# Side-chain substitutions in a minibinder against a YdhG-like protein

The surface covered by this binder was mostly helical, with a few loop residues alongside. It belonged to a YdhG-like domain-containing protein from Gammaproteobacteria, and it mixed nonpolar side chains with amides, hydroxyls and acidic groups.

Target sequence: MKPASVEDYIASKPPNAQQRLRELQSYLRATVAEAQDLLKWGKPALVDDGILFVYAAAKNHISLHPTPSVVAQLQNQLGSHEYSENTIKFPINEPIPSTLVTTIAELRVFEKNSLGIKWR

Starting minibinder, 90 residues long: MSPRATRKLLVEARGIVKWARLLIGQFTPPSDIDNIDRVIRARDRLERRVLRLIRFMDPASRREFERLLRDMQALLRELRRLFRQLKRSR

Predicted complex (target, then binder):
Amino acid sequence: MKPASVEDYIASKPPNAQQRLRELQSYLRATVAEAQDLLKWGKPALVDDGILFVYAAAKNHISLHPTPSVVAQLQNQLGSHEYSENTIKFPINEPIPSTLVTTIAELRVFEKNSLGIKWR
Amino acid sequence: MSPRATRKLLVEARGIVKWARLLIGQFTPPSDIDNIDRVIRARDRLERRVLRLIRFMDPASRREFERLLRDMQALLRELRRLFRQLKRSR
């Protein structure tokens, strides 16, 4: 069963995942209010002349995919959050950290718009 | 000027400050030399745009831009030092 929209994707998840997804979406959108909410590869994305972010819920975490460039720049400031090349993970049973997400978003928006770095 | 346009400029300014701080704190040549130059150029472009538009902004946004421009000025001096240092050691 494939959701038809980001809202349908979020509604398809267990209540705790729904809460975390809405928190994450809200913090990202506060930084990029003009971006479109679209599905990419069945996952929520924010798009404004190219992909800014992709995010998704897993069983025990929420994944945020900004770019490898943003992850590399922030890795000393991610604290105990797990990360990989283009993924930052947020435990599903804890509030999404608004300050960290806002930082991720501002770095990504700047690098896309001013440095020309495309999402991959 | 519209609140939308003001908000986009604020996001850009905040991003420049955060990128500059990360570059200064996590200095890793040679890949960072191109990023330093790009951040300096982006800051110069933003400053020119903001100075033309700041008189049309709401007071809260104007105050935030004034703070961000001061932060950028200090960070820019350090970025220019690093850029020159890296070019000499290349």

One helical stretch of the target site ran from Ser69 to Gln77 and another from Thr103 to Leu115, while its loops contributed Glu34 and Asp48. Each design was made from the best one so far, called the parent, and compared with it. All structures and outcomes described here were computed, and none was tested experimentally.

## 1. Trp19 to Lys

Scoring of Trp19 to Lys placed its predicted binding below that of the parent. The substitution exchanged a broad aromatic ring on the binder's first helix for a flexible, charged chain. Neither version could be placed reliably on the target, so no particular contact explained the decline. The starting design remained the parent.

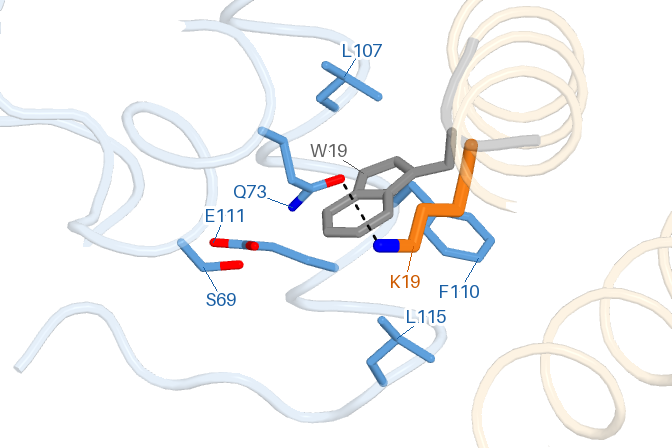
Binder Trp19 to Lys, with the old side chain in gray, the new one in orange, and target Ser69, Gln73, Leu107, Phe110, Glu111 and Leu115 in blue. Throughout, dashed lines are the polar contacts of just the one model drawn; some don't hold up in repeat predictions, and the text doesn't count them.

## 2. Arg4 to Ala and Phe65 to Met

Following Arg4 to Ala and Phe65 to Met, the target was predicted to be bound better than by the parent. The binder now took up a defined position, in which Ala4 on its first helix grazed target Glu34 and Met65 on its third made no consistent contact. These sparse contacts did not explain the gain, and neither substitution could be credited alone. Both were carried forward.

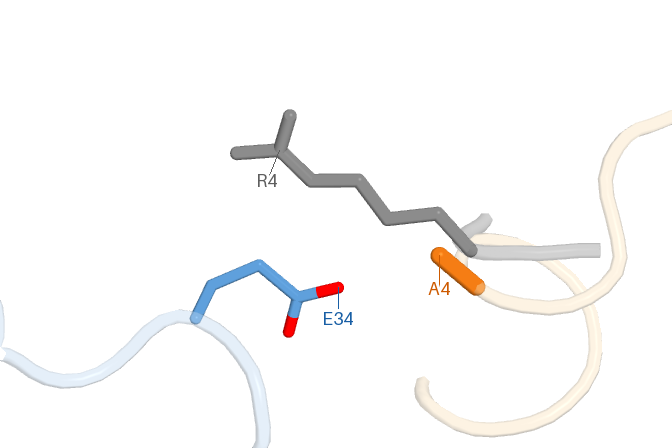
Binder Arg4 to Ala, shown with target Glu34.

## 3. Val39 to Ile

Modeling suggested that, upon changing Val39 to Ile, the binder retained its affinity. Both side chains rested against target Phe110 from the binder's second helix, so the extra carbon apparently added little. A hydrogen bond also appeared between binder Gln26 and the backbone of target Gln73, without evident benefit. Val39 was kept.

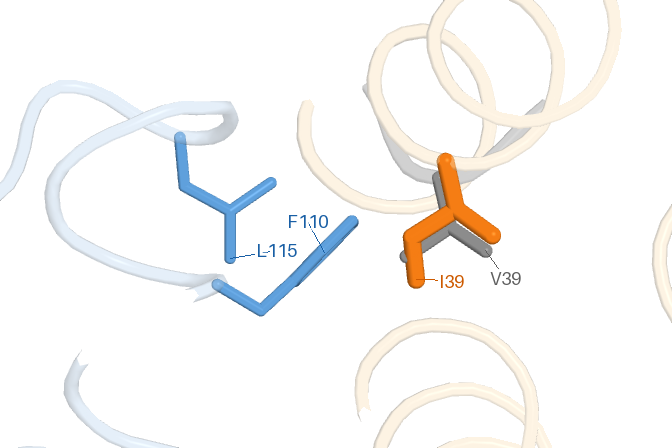
Binder Val39 to Ile, shown with target Phe110 and Leu115.

## 4. Ala42 to Gly

Introducing Gly in place of Ala42 greatly increased predicted affinity. On the second helix, alanine had packed against target Phe110, whereas glycine only brushed Phe110, Ser114 and Leu115.

Contacts also shifted along the first helix. Binder Ala4 settled against target Glu34, and binder Arg7 and Lys8 formed salt bridges with Glu34 and Asp48, respectively. Binder Arg14 lost its bridge to target Glu106, while target Leu107 lost its packing with Lys18 and its backbone hydrogen bond with Trp19. Glycine usually destabilizes a helix, but removing a methyl group here may have let the binder seat itself more favorably. This design became the parent.

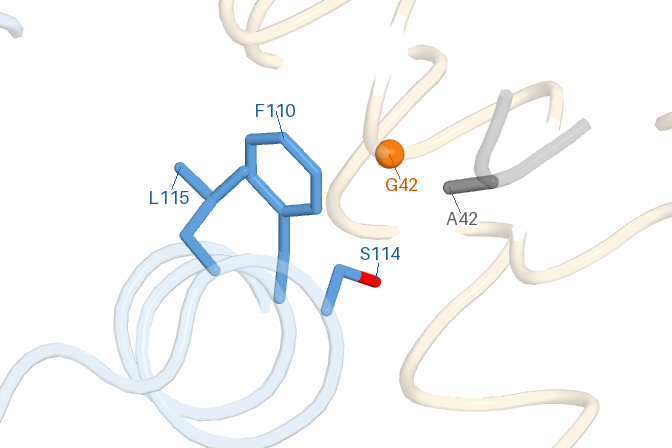
Binder Ala42 to Gly, shown with target Phe110, Ser114 and Leu115.

## 5. Gly15 to Val

Scoring put Gly15 to Val far below the parent in predicted binding. Gly15, on the first helix, had lain just within reach of target Glu106, Leu107 and Phe110. With valine, no dependable arrangement of the complex emerged. Glycine lets helices approach closely, and a branched side chain probably did not fit the gap. The substitution was dropped.

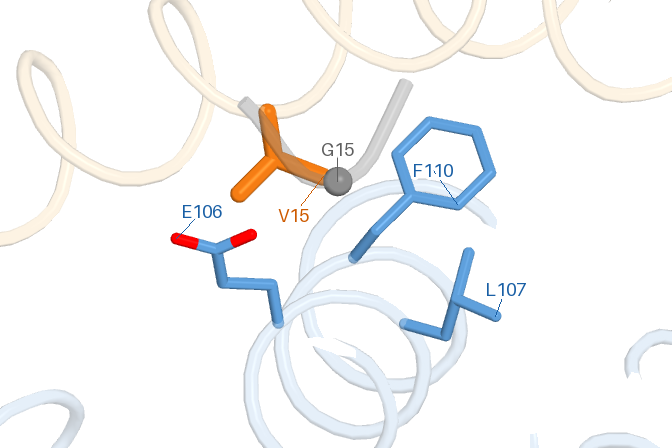
Binder Gly15 to Val, shown with target Glu106, Leu107 and Phe110.

## 6. Leu22 to Lys

After Leu22 to Lys, the target was expected to be bound far more weakly. Leucine had reached from the first helix to target Gln73, Leu74, Gln77 and Leu107, spanning both helical stretches. The lysine design had no well-defined binding position, plausibly because burying a charge beside two leucines was costly. Leu22 stayed.

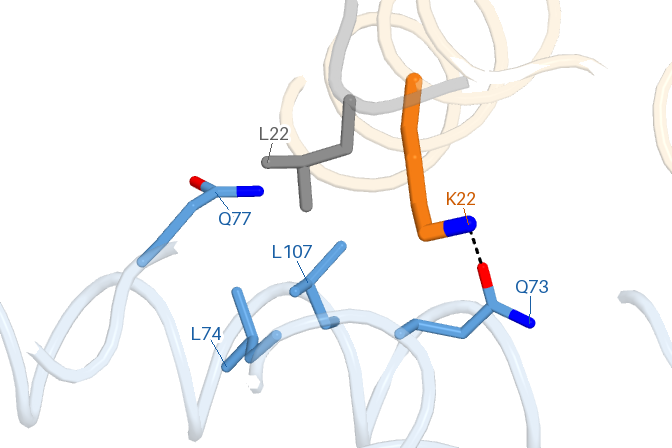
Binder Leu22 to Lys, shown with target Gln73, Leu74, Gln77 and Leu107.

## 7. Ile16 to Phe

Modeling suggested that, with Ile16 to Phe, the binder gained a great deal of affinity. Both residues packed against target Phe110 from the first helix, but an aromatic ring may have matched that side chain better. Binder Glu12 also gained packing with target Val109, and binder Arg49 a hydrogen bond to target Ser114, although binder Arg38 lost touch with target Leu115. Phe16 was carried forward in the new parent.

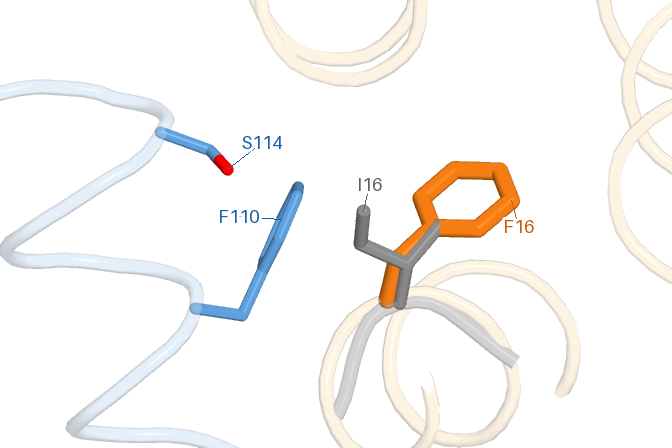
Binder Ile16 to Phe, shown with target Phe110 and Ser114.

## 8. Ala4 to Lys and Val11 to Trp

Introducing Ala4 to Lys and Val11 to Trp into the first helix sharply decreased predicted affinity. Lys4 lay against target Glu34 as alanine had. Val11 had fitted among target Thr31, Glu106 and Val109, whereas tryptophan met Ala30 and Thr31. Binder Arg7 lost its salt bridge to Glu34, though the backbone of binder Trp19 gained a hydrogen bond to target Gln73. The large ring may have outgrown the space available, but the paired change left the cause uncertain. Neither substitution was kept.

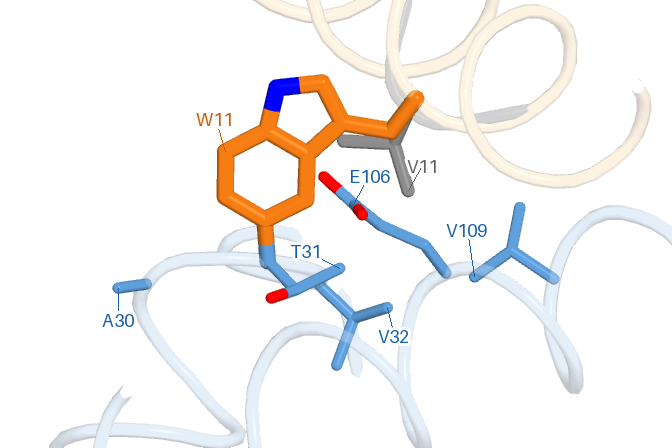
Binder Val11 to Trp, shown with target Ala30, Thr31, Val32, Glu106 and Val109.

## 9. Ala4 to Arg

Scoring of Ala4 to Arg placed its predicted binding level with the parent's. Arginine, like alanine, packed against target Glu34. New contacts from the binder's Trp19 backbone to target Gln73, and from Leu22 to target Leu74, brought no clear advantage. Tolerance of a long, positive residue here hinted that Trp11 had been the greater difficulty in design 8. The parent kept Ala4.

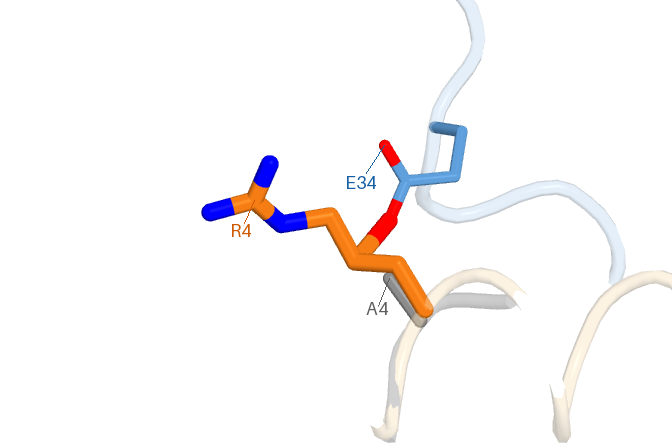
Binder Ala4 to Arg, shown with target Glu34.

## 10. Arg45 to Glu

Following Arg45 to Glu, the target was predicted to be bound about as well as before. Arginine on the second helix had hydrogen-bonded to the backbone of target Ser114, while glutamate found no lasting partner. Binder Arg49 also lost its bond to Ser114, and Leu22 gained contact with target Leu74. The two arginine bonds therefore seemed dispensable. The parent was unchanged.

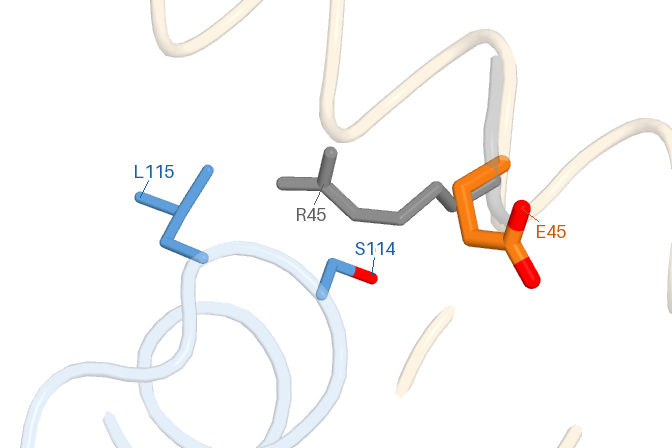
Binder Arg45 to Glu, shown with target Ser114 and Leu115.

## 11. Gln26 to Asn

Modeling indicated that the binder held its affinity upon Gln26 to Asn. Late in the first helix, glutamine had packed against target Asn76 and hydrogen-bonded to both it and the Gln73 backbone. The shorter amide kept only the bond to Asn76, while the binder's Trp19 backbone gained one to Gln73. The extra reach appeared unnecessary, but with nothing gained, Gln26 stayed.

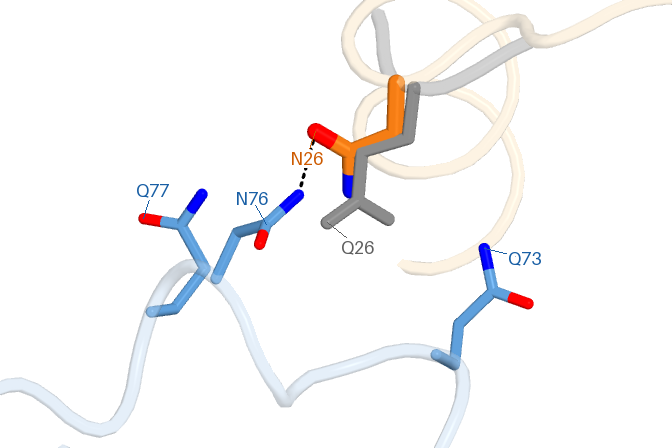
Binder Gln26 to Asn, shown with target Gln73, Asn76 and Gln77.

## 12. Glu12 to Met

Changing Glu12 to Met left predicted affinity essentially unchanged. This first-helix glutamate had touched target Val109 and Asn113 and hydrogen-bonded to the side chain and backbone of Ser114. Methionine retained only the Asn113 contact, and binder Arg49 also released Ser114. New packing of binder Leu22, Leu23 and Val39 against target Leu74, Gln73 and Phe110, respectively, may have compensated. Glu12 was retained.

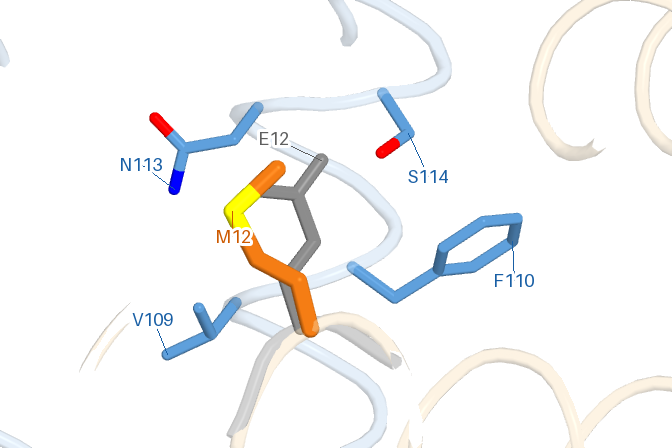
Binder Glu12 to Met, shown with target Val109, Phe110, Asn113 and Ser114.

## 13. Gly15 to Ser and Trp19 to Phe

Scoring of Gly15 to Ser with Trp19 to Phe put predicted binding far below the parent's. Gly15 had skimmed target Glu106, Leu107 and Phe110. Trp19 had spread across target Ser69, Gln73, Leu107, Phe110, Glu111 and Leu115, with a hydrogen bond to Gln73. The new design's position on the target was uncertain. Serine may have crowded the interface, and phenylalanine offered a smaller ring with no hydrogen-bond donor, so either or both could have been responsible. Both were dropped.

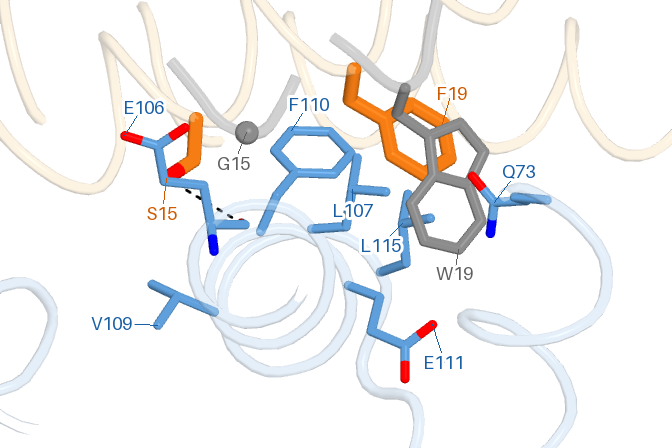
Binder Gly15 to Ser and Trp19 to Phe, shown with target Gln73, Glu106, Leu107, Val109, Phe110, Glu111 and Leu115.

## 14. Trp19 to Lys and Leu23 to Thr

After Trp19 to Lys and Leu23 to Thr, the target was expected to be bound much more weakly. Lysine still hydrogen-bonded to target Gln73, but its packing shrank to Gln73 and Phe110. One helical turn away, Thr23 only grazed Gln73, as leucine had. Binder Gln26 lost its hold on target Asn76, Glu12 traded target Val109 for Phe110, and binder Leu46 also reached Phe110. Losing the broad tryptophan ring seemed the likelier cause, in keeping with design 1. The parent stood.

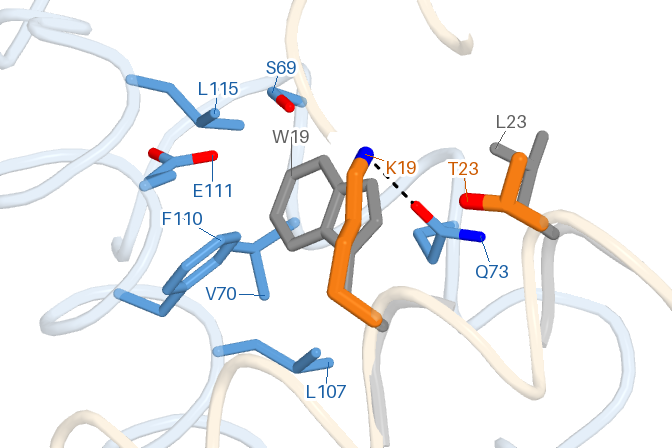
Binder Trp19 to Lys and Leu23 to Thr, shown with target Ser69, Val70, Gln73, Leu107, Phe110, Glu111 and Leu115.

## 15. Leu23 to Thr

Modeling suggested that, with Leu23 to Thr alone, the binder retained its affinity. Threonine replaced a glancing contact with a hydrogen bond to target Gln73, and binder Trp19 now bonded to Gln73 through its backbone instead of its side chain. This tolerance pointed to Lys19 as the main source of the loss in design 14. Leu23 was kept.

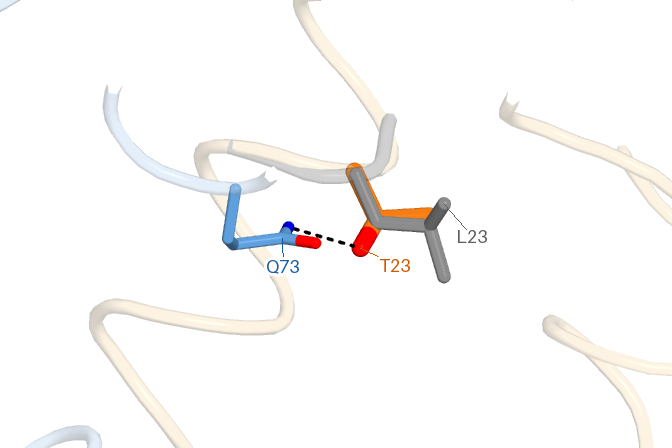
Binder Leu23 to Thr, shown with target Gln73.

## 16. Phe16 to Tyr

Introducing Phe16 to Tyr left computed affinity about the same. Either ring lay against target Phe110, and the added hydroxyl found no partner on the target, consistent with the shared aromatic surface being what mattered. Phe16 stayed.

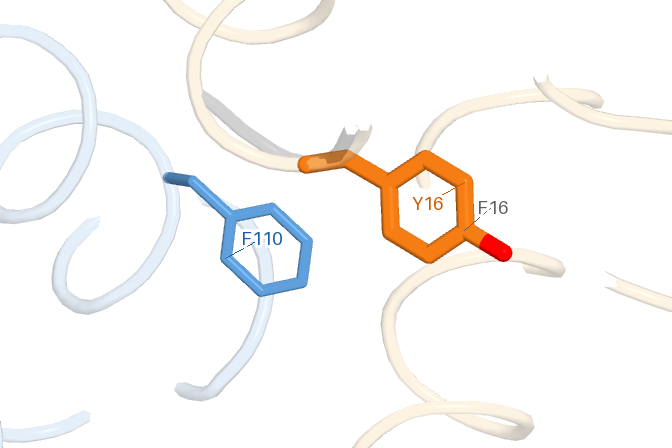
Binder Phe16 to Tyr, shown with target Phe110.

## What the target wanted from a binder

The best overall was design 7, which combined Arg4 to Ala, Ile16 to Phe, Ala42 to Gly and Phe65 to Met. It was predicted to bind far better than the start, with a confidently modeled interface.

Final sequence: MSPAATRKLLVEARGFVKWARLLIGQFTPPSDIDNIDRVIRGRDRLERRVLRLIRFMDPASRREMERLLRDMQALLRELRRLFRQLKRSR

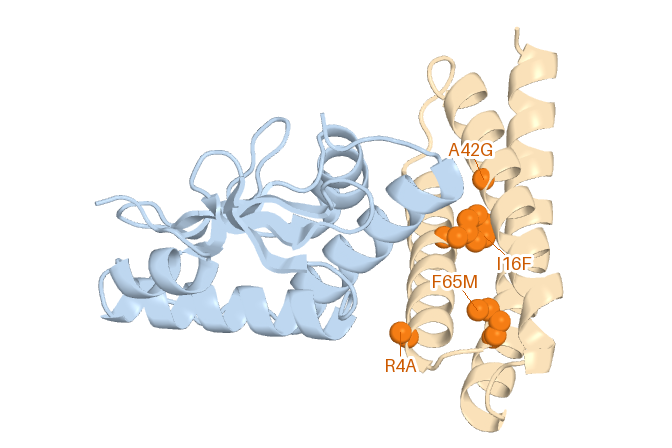
The final complex, with the target in pale blue, the binder in pale orange and the side chains that differ from the start as orange spheres.

The predictions favored an interface carried by the binder's first helix, with tryptophan at 19 and leucine at 22 spanning the target's two helical stretches, and phenylalanine or tyrosine at 16 against target Phe110. They also favored glycine at 15 and, on the second helix, at 42, probably to allow a close approach. Around this center, binder Val11 supplied compact packing, while Arg7, Lys8 and Lys18 paired with target Glu34, Asp48 and Glu106, although these three basic residues were never varied.

Binder positions 4, 12, 23, 26, 39 and 45 tolerated the single substitutions tried, even when hydrogen bonds were lost. The predictions argued against lysine at 19 or 22, against added bulk at 15 and, less certainly, against a large ring at 11.